Antibody variants against a DUF3221 domain-containing protein

The antibody Fv covered a mixed surface on its target, a DUF3221 domain-containing protein from Bacillaceae. Acidic and basic side chains lay among aromatic and small residues, spread over loops, strands and neighbouring helices.

Target sequence: MKRIIFLFIFLLVGCGTSGQNGDVAEMTVTGYVLEVGERILINEKITEEEFETKTEQEIHDEYYLSSTFFSIRFVDQSVVSKLEVGQKVKIVVDGAIAESAPAQAKAREIEIVKE

Starting design: VH: QVQLVQSGAEVKKPGASVKVSCKGSGYTFTDYNIHWVRQAPGQRLEWIGEFDLVFLDEYYNQKFKGRVTLTVDISASTAYMELSSLRSEDTAVYYCARRNPTTRAVEVDAVWGQGTLVTVSS VL: DVVMTQSPLSLPVTPGEPASISCRSSQSLVQGGGFSFFNWYLQKPGQSPQLLIYGDRPGSSGVPDRFSGSGSGTDFTLKISRVEAEDVGVYYCMQYTLLPATFGQGTKVEIK

The two are predicted to dock like this:
Amino acid sequence: MKRIIFLFIFLLVGCGTSGQNGDVAEMTVTGYVLEVGERILINEKITEEEFETKTEQEIHDEYYLSSTFFSIRFVDQSVVSKLEVGQKVKIVVDGAIAESAPAQAKAREIEIVKE
Amino acid sequence: QVQLVQSGAEVKKPGASVKVSCKGSGYTFTDYNIHWVRQAPGQRLEWIGEFDLVFLDEYYNQKFKGRVTLTVDISASTAYMELSSLRSEDTAVYYCARRNPTTRAVEVDAVWGQGTLVTVSS
Amino acid sequence: DVVMTQSPLSLPVTPGEPASISCRSSQSLVQGGGFSFFNWYLQKPGQSPQLLIYGDRPGSSGVPDRFSGSGSGTDFTLKISRVEAEDVGVYYCMQYTLLPATFGQGTKVEIK
């Protein structure tokens, strides 16, 4: 694991390095929940206003192929029980994203970020 | 027609290993996860594990940890379950089943193999 | 592991009458967006199990509408509105909310 260490010694005092000396940067995805089930369907481009003005079918037709299915098998069940269509969520991705349409990924953690 | 066809019955001695095959046809093999379940005579169904064909990951029931290995041969559309260090209590019918992990399918998980009887006796 | 407990374990039925099978889990099973990670299976004599109920819906389009599942939390019920002779076999509940997936003991449904 490589880490970029910037700021030379005399500038490391109070440096802007956020205390993430973790070995791997977390990959995160933030978007809206379009479907909830065994996996959840997330779209990063849909807006809250579109949920108010478009039918479920219109949203599906426009956004389905550009969305990502996330497996939630290992996500904390206290979060899973609260997931609903239309919520904004932040997802910590576990591993790689499979490049299909829709894309496929695994979630390690999910935070419901309403507004 | 969607099918999962398993290898034939096997008779093994205690301490041996068995490898059961499960060949899928009539569908895109890599779109589904493959589950393995067994049923000893007169007993409830018991989940052994799952092979996730999207991520090439395996998940095991910890009861079988160290004795079971799940593999696939994508080019042959075939999944395998190998169980080692066999004991008499491993005598069971072993099933493979596909499961569609998506939430929108009307038919989500409707296909099981025919079962493979594995008998462990001296 | 989550323990699934079915009741009754044996259910003699008369064709044309309703039947009900209950399943209780040792832990609350989480449901997001109305989806249940809880299944019902039927294993007819001499056959592989078949999925009857997947979450809140039939397991396939071939499953008759006389089968329905309900429940949440720890208590789940399979109902057969009118039992037919072809419905004999062993019914299993299953959860896969928490790994490992676990099955109930089975309920043997047979004609009186």
């Amino acid at each position: 694991m490589k880490r970029i260490i910037f700021l030379f010694i005399f500038l490391l005092v109070g440096c802007g390095t956020s205390g993430q000396n973790g070995d791997v940067a977390e990959m995160t995805v933030t978007g809206y929940v379009l479907e909830v089930g065994e996996r959840i369907l997330i779209n990063e481009k849909i807006t809250e206003e579109e949920f108010e003005t478009k039918t479920e079918q219109e949203i599906h037709d426009e956004y389905y192929l550009s969305s990502t299915f996330f497996s939630i098998r290992f996500v904390d069940q206290s979060v899973v029980s609260k997931l609903e269509v239309g919520q904004k969520v932040k997802i910590v991705v576990d591993g790689a994203i499979a490049e299909s349409a829709p894309a496929q990924a695994k979630a390690r953690e999910i935070e419901i970020v309403k507004e | 027609q969607v099918q999962l066809v398993q290898s034939g019955a096997e008779v093994k001695k205690p301490g041996a290993s068995v490898k059961v095959s499960c060949k899928g046809s009539g569908y895109t093999f890599t779109d589904y996860n493959i589950h393995w379940v067994r049923q000893a005579p007169g007993q409830r169904l018991e989940w052994i594990g799952e092979f996730d064909l999207v991520f090439l990951d395996e998940y095991y029931n910890q009861k079988f940890k160290g004795r079971v290995t799940l593999t696939v041969d994508i080019s042959a559309s075939t999944a395998y379950m190998e169980l080692s260090s066999l004991r008499s209590e491993d005598t069971a019918v072993y099933y493979c089943a596909r499961r569609n992990p998506t939430t929108r399918a009307v038919e989500v998980d409707a296909v099981w193999g025919q079962g493979t009887l594995v008998t462990v006796s001296s | 592991d989550v323990v699934m407990t079915q009741s009754p374990l044996s259910l003699p039925v008369t064709p044309g009458e309703p039947a009900s099978i209950s399943c209780r889990s040792s832990q609350s099973l989480v449901q997001g967006g109305g989806f249940s990670f809880f299944n019902w299976y039927l294993q007819k004599p001499g056959q592989s199990p078949q999925l009857l109920i997947y979450g809140d819906r039939p397991g396939s389009s071939g499953v008759p509408d006389r089968f329905s599942g309900s429940g949440s939390g720890t208590d789940f019920t399979l109902k057969i509105s009118r039992v037919e002779a072809e419905d004999v076999g062993v019914y299993y509940c299953m959860q896969y909310t928490l790994l490992p997936a676990t099955f109930g003991q089975g309920t043997k449904v047979e004609i009186k």

Binder residues carry H: for the heavy chain or L: for the light chain, and target residues have no prefix. Numbering is sequential along each chain and follows no antibody scheme. All structures and binding outcomes here were computed, and none was measured. Each round edited the baseline, meaning the best design up to that point, and was compared with it.

1. H:Y59V shortened a CDR-H2 tyrosine that rested against F74. The variant ranked about level with the baseline and was not kept. Valine only grazed R73, while H:T103 picked up a contact with V36. The ring's contact with F74 therefore seemed dispensable, or at least easily offset.

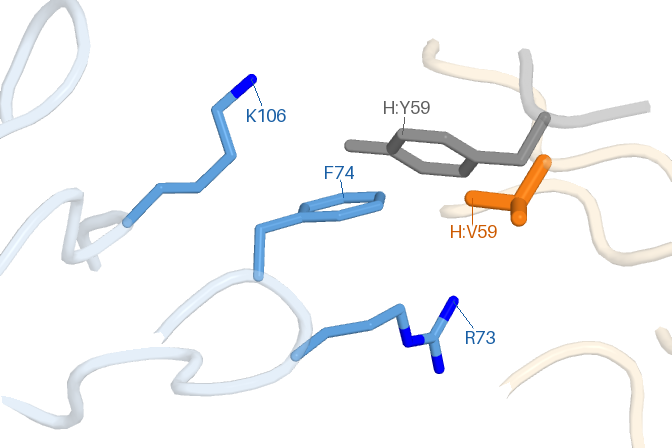
H:Y59V beside R73, F74 and K106, with the old side chain gray, the new one orange and target residues blue. Dashes in these pictures mark polar contacts in a single prediction; only those that persist from model to model count as bonds in the text.

2. H:F55V replaced the CDR-H2 phenylalanine that lay across the target strand at Q104, A105 and K106. This edit was predicted to diminish binding. The variant could not be placed reliably on the target, so its contacts were unknown, but a short, branched valine probably could not cover the stretch that the ring had spanned.

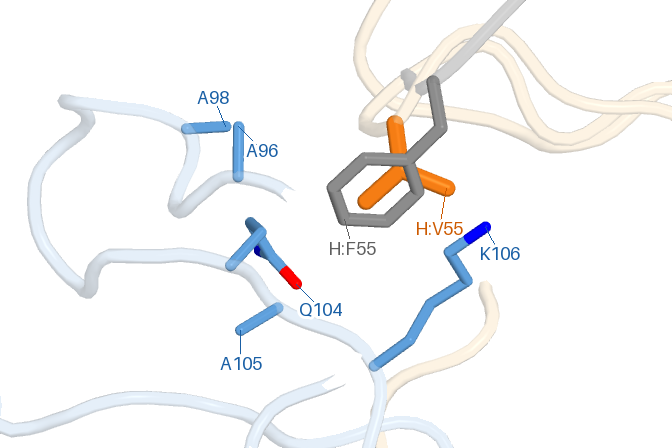
H:F55V with A96, A98, Q104, A105 and K106.

3. In CDR-H3, H:R99S removed an arginine that formed a salt bridge with E38. The design ranked lower, and its position on the target was uncertain. Serine is neutral and much shorter, so the loss of a positive partner for E38 was the likely cost.

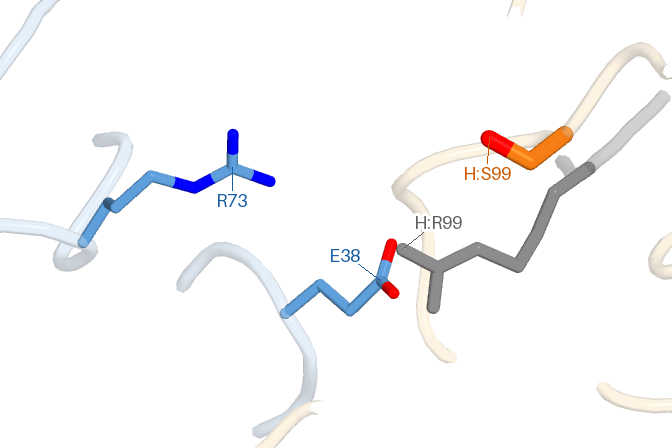
H:R99S with E38 and R73.

4. H:F55Y/L:Y96D added a hydroxyl to the ring over Q104, A105 and K106, and put aspartate in place of a CDR-L3 tyrosine that leaned on E38. Predicted binding diminished sharply, and no dependable arrangement of the complex emerged. Aspartate may have repelled E38, or the hydroxyl may have fitted poorly against the strand. The paired edits left both possibilities open.

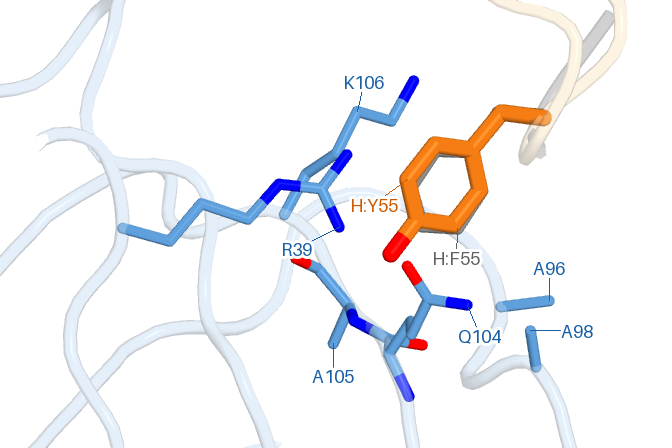
H:F55Y laid onto the baseline's pose, near R39, A98, Q104, A105 and K106.

5. H:D57N/L:G32D neutralized the CDR-H2 aspartate paired with K106 and added an acid at a CDR-L1 glycine that brushed V36, V80, S81 and L83. The pair ranked far lower, with no trustworthy model of its contacts. Losing a salt bridge and pushing a charge toward a largely nonpolar patch were both plausible penalties.

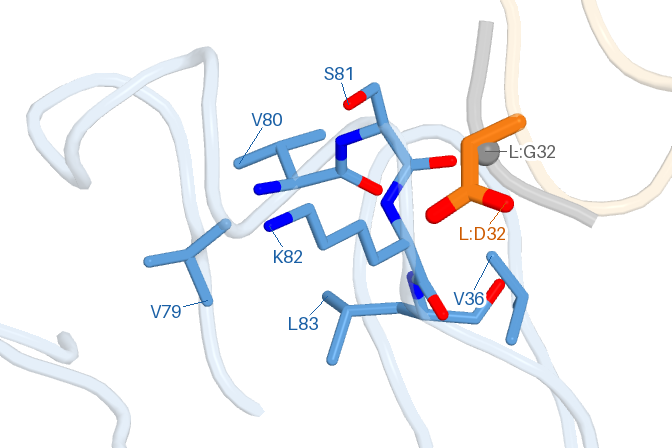
L:G32D laid onto the baseline's pose, near V36, V80, S81 and L83.

6. L:Y54F removed the hydroxyl from a framework tyrosine that hydrogen-bonded to E38. The ranking hardly moved, and the baseline stayed. Phenylalanine made no consistent contact with the target. The hydrogen bond apparently added little, perhaps because E38 had other partners, including H:R99.

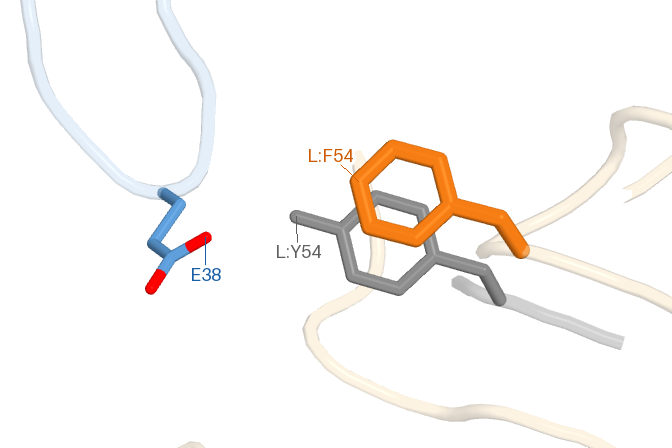
L:Y54F with E38.

7. H:D52Y/L:Y96L enlarged a CDR-H2 aspartate that lightly touched R39 and swapped the tyrosine against E38 for leucine. Together they were predicted to diminish binding. The bound geometry was unresolved, so crowding near R39 and the loss of a ring beside E38 remained conjectures. The starting design was still the baseline.

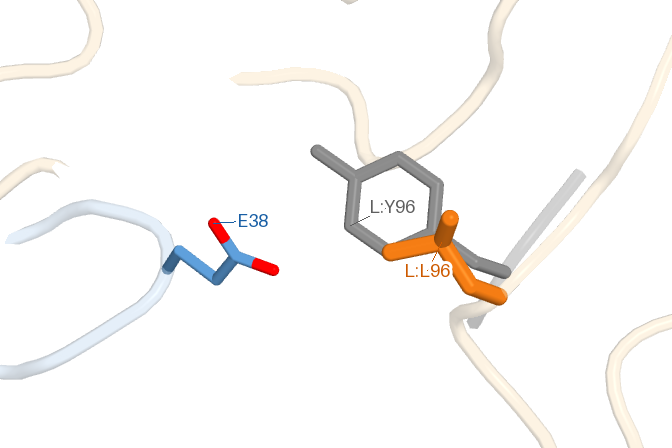
L:Y96L with E38.

8. H:T102P put proline in place of a CDR-H3 threonine that sat against F69. The variant ranked far higher and became the baseline. Proline lay against E38, and H:T103 took over the contact with F69. H:R104 traded its salt bridge with E35 for a backbone hydrogen bond to that residue and a hydrogen bond to Q57, while L:V30 lost its contact with S81. Because proline restricts the backbone, it may have held the loop in a shape that suited this surface. The shifts among its neighbours were consistent with that reading.

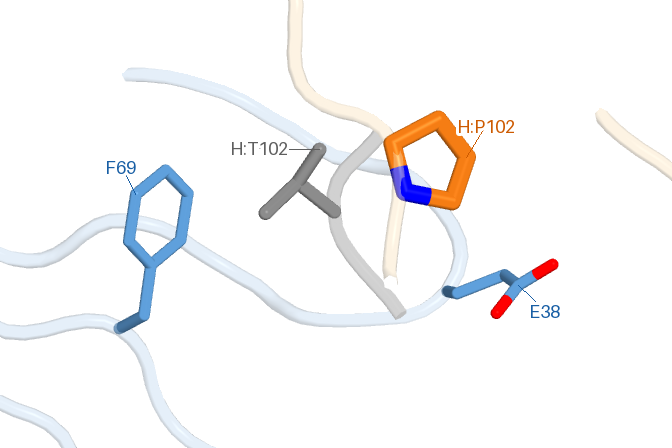
H:T102P with E38 and F69.

9. H:P101T/H:A105Y changed two CDR-H3 residues, a proline resting on R39 and an alanine that just reached H60. The combination was predicted to boost binding, and both edits were carried forward. Threonine contacted E38 as well as R39, and tyrosine settled against H60. H:R104 gained a salt bridge with E56 and gave up its hydrogen bond to Q57. Broader coverage of the target probably helped, though neither edit could be credited alone.

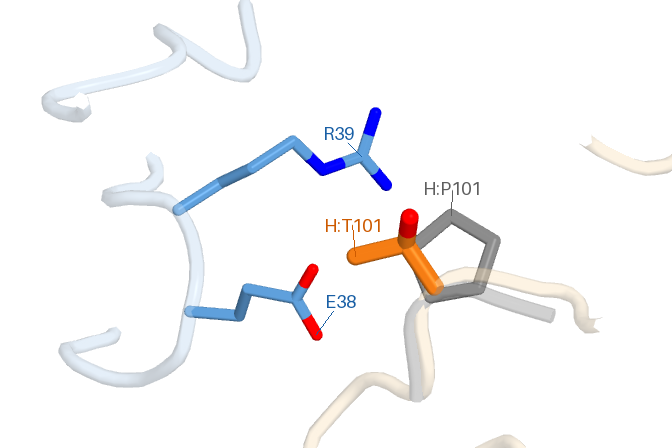
H:P101T with E38 and R39.

10. H:T103V exchanged a hydroxyl for a methyl group on the CDR-H3 threonine next to F69. This design ranked far lower. Valine still lay against F69, so the contacts did not explain the drop. The two side chains are nearly the same shape, which suggested a polar role for the hydroxyl. In the starting design, this threonine had hydrogen-bonded to E35.

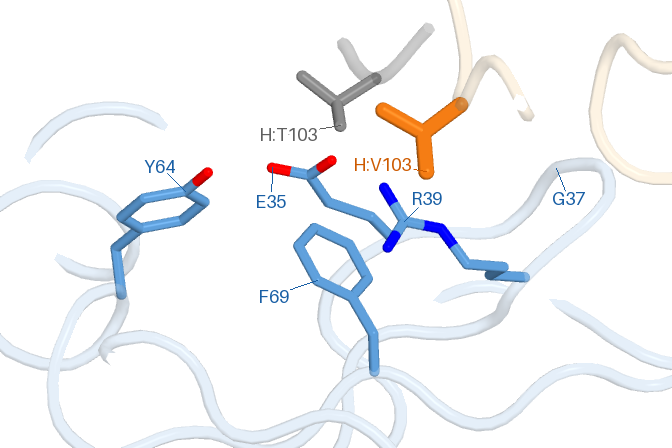
H:T103V with E35, G37, R39, Y64 and F69.

11. H:E58A/L:G32V trimmed a CDR-H2 glutamate with no lasting target contact and added a side chain to the CDR-L1 glycine, whose backbone by then hydrogen-bonded to that of V80. The result ranked higher, and both edits joined the baseline. Alanine made no regular contact either, whereas valine nestled against V36, G37 and L83. Elsewhere, L:V30 met Q77, L:F37 met I72 and H:R104 shifted its packing from E35 to H60. The backbone bond from L:G33 to L83 was lost, as was the contact of L:L99 with R73. Filling a nonpolar patch was a plausible benefit, although removing the glutamate's charge may also have contributed.

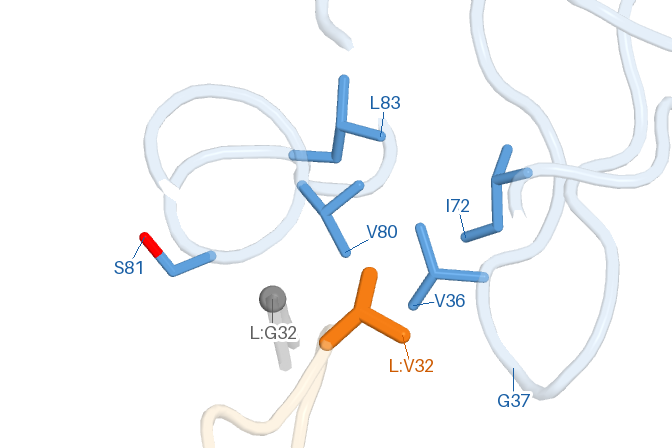
L:G32V with V36, G37, I72, V80, S81 and L83.

12. H:T101P/H:R104K restored proline where threonine touched E38 and R39, and replaced the CDR-H3 arginine that now paired with E35, hydrogen-bonded to Q57 and lay along H60 and Y64. Predicted binding was essentially unchanged, and neither edit was kept. Proline contacted only R39. Lysine leaned on E35, made a backbone hydrogen bond to it and formed a salt bridge with E56, so one charge pair may have stood in for another.

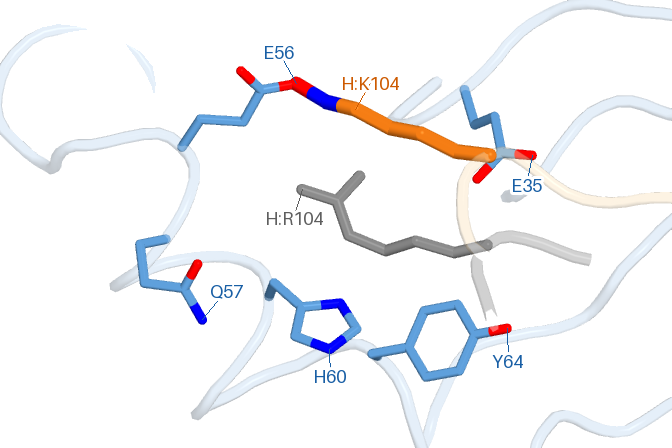
H:R104K with E35, E56, Q57, H60 and Y64.

13. H:E50W/H:R104W placed tryptophans at the CDR-H2 glutamate paired with R73 and at the arginine contacting E35, Q57, H60 and Y64. The variant ranked alongside the baseline, which was retained. H:W50 rested on R73, and H:W104 covered E56, Q57 and H60 while making a backbone hydrogen bond to E35. H:Y105 gained a hydrogen bond to D61 and L:V32 reached I72 and V80, but H:F55 lost a contact with A98. The broad rings may have compensated for the missing salt bridges.

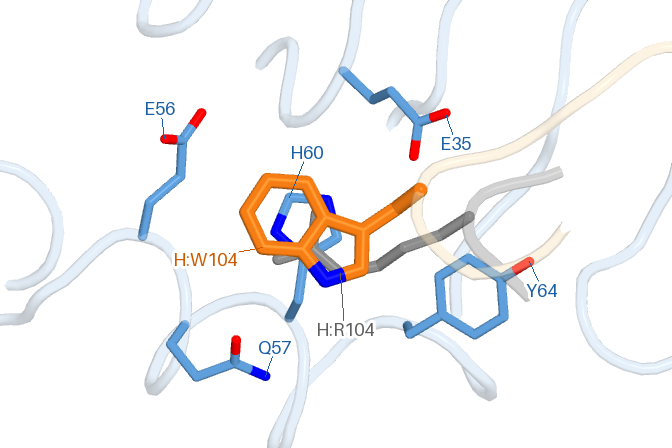
H:R104W with E35, E56, Q57, H60 and Y64.

14. H:R104K/L:F35Y changed that same arginine, with its contacts to E35, Q57, H60 and Y64, and added a hydroxyl to the CDR-L1 phenylalanine over G37 and E38. There was no appreciable change in rank, so the baseline stood. Lysine behaved as in round 12. Tyrosine kept the ring's contacts and hydrogen-bonded to E38, while L:Y54 lost its own bond to E38, possibly an even exchange. Other shifts, including a hydrogen bond from H:Y59 to K106, brought no evident net benefit.

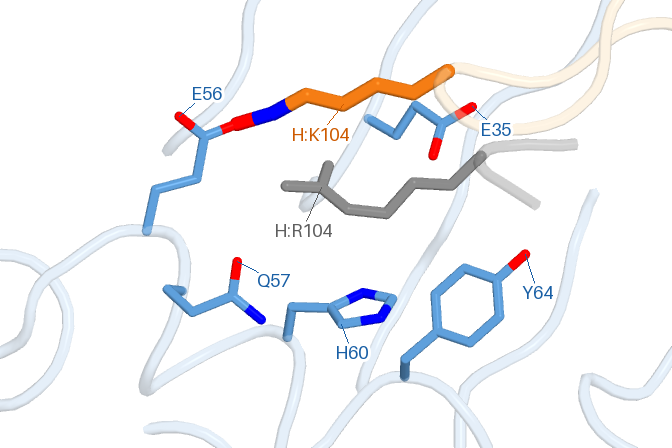
H:R104K among E35, E56, Q57, H60 and Y64.

15. H:R99Y/L:Q31H replaced the arginine paired with E38 and a CDR-L1 glutamine that skimmed V80 and S81. The edits were predicted to diminish binding. Tyrosine found no stable partner on the target, and histidine only brushed S81. L:Y96 lost E38 and L:L98 lost Q77, although H:Y59 and L:V32 gained contacts. Read with round 3, this pointed to the missing salt bridge, without excluding a cost from histidine.

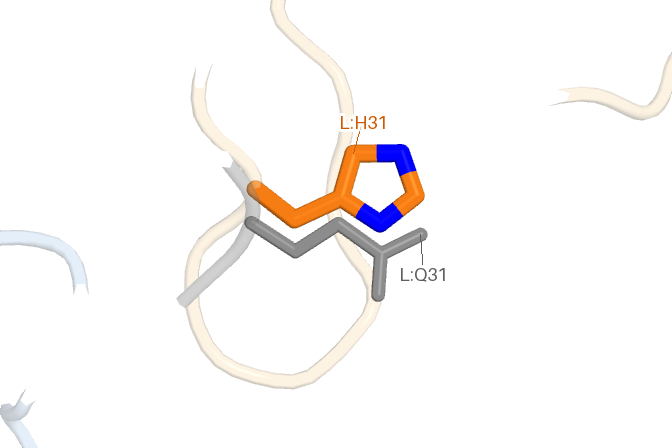
L:Q31H, with no target residue near enough to be drawn.

16. H:D57W/H:N100D put tryptophan at the aspartate paired with K106 and an acid at a CDR-H3 asparagine that had no persistent target contact. The design ranked far lower. Neither new residue engaged the target steadily. H:R104 lost H60, and L:V32 exchanged G37 for I72 and V80. As in round 5, losing the acidic partner of K106 was a likely cause, though an added negative charge in the loop facing E35 and E38 could also have hurt.

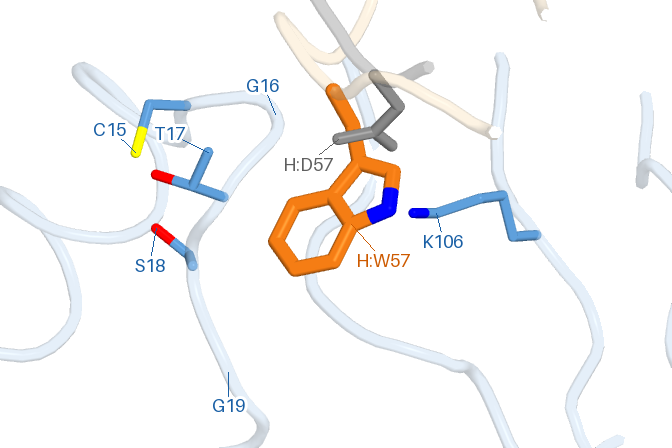
H:D57W with K106 and the target segment from C15 to G19.

The best design overall was the baseline set in round 11, carrying H:E58A/H:P101T/H:T102P/H:A105Y/L:G32V. It ranked far higher than the start, and its interface was predicted with confidence.

Final design: VH: QVQLVQSGAEVKKPGASVKVSCKGSGYTFTDYNIHWVRQAPGQRLEWIGEFDLVFLDAYYNQKFKGRVTLTVDISASTAYMELSSLRSEDTAVYYCARRNTPTRYVEVDAVWGQGTLVTVSS VL: DVVMTQSPLSLPVTPGEPASISCRSSQSLVQVGGFSFFNWYLQKPGQSPQLLIYGDRPGSSGVPDRFSGSGSGTDFTLKISRVEAEDVGVYYCMQYTLLPATFGQGTKVEIK

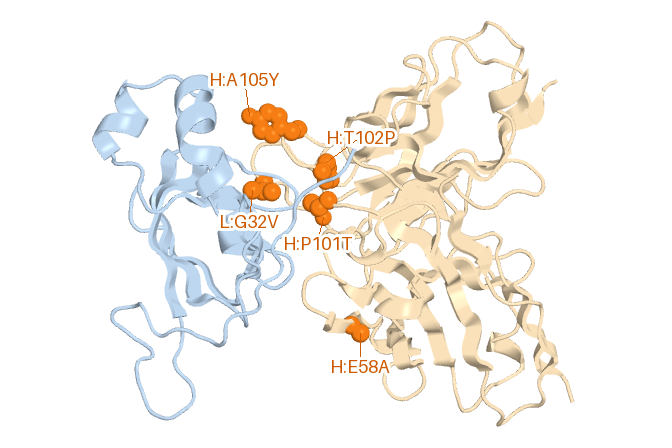
The whole final complex, with the target pale blue, the binder pale orange and side chains that differ from the start as orange spheres.

The predictions favored a binder that surrounded E38, with arginine at H:99 supplying the opposite charge and aromatic residues at L:35, L:37 and L:96 alongside. In CDR-H3, single edits gave the clearest support to proline at H:102 and threonine at H:103. On the strand from Q104 to K106, the predictions favored phenylalanine at H:55 and probably aspartate at H:57, which was only ever changed in paired edits. Valine at L:32, against V36 and L83, and tyrosine at H:105, which finally rested on Y64, each belonged to a favored pair.

There was more freedom at H:59 and L:54. Within the combinations tried, H:50 also accepted tryptophan, H:101 took threonine or proline, and H:104 took arginine, lysine or tryptophan. The changes to avoid, by these predictions, were removing the charge at H:99, shrinking H:55 to valine and losing the hydroxyl at H:103. With less certainty about individual causes, they also argued against replacing H:D57 or L:Y96, and against adding an acid at L:32 or H:100.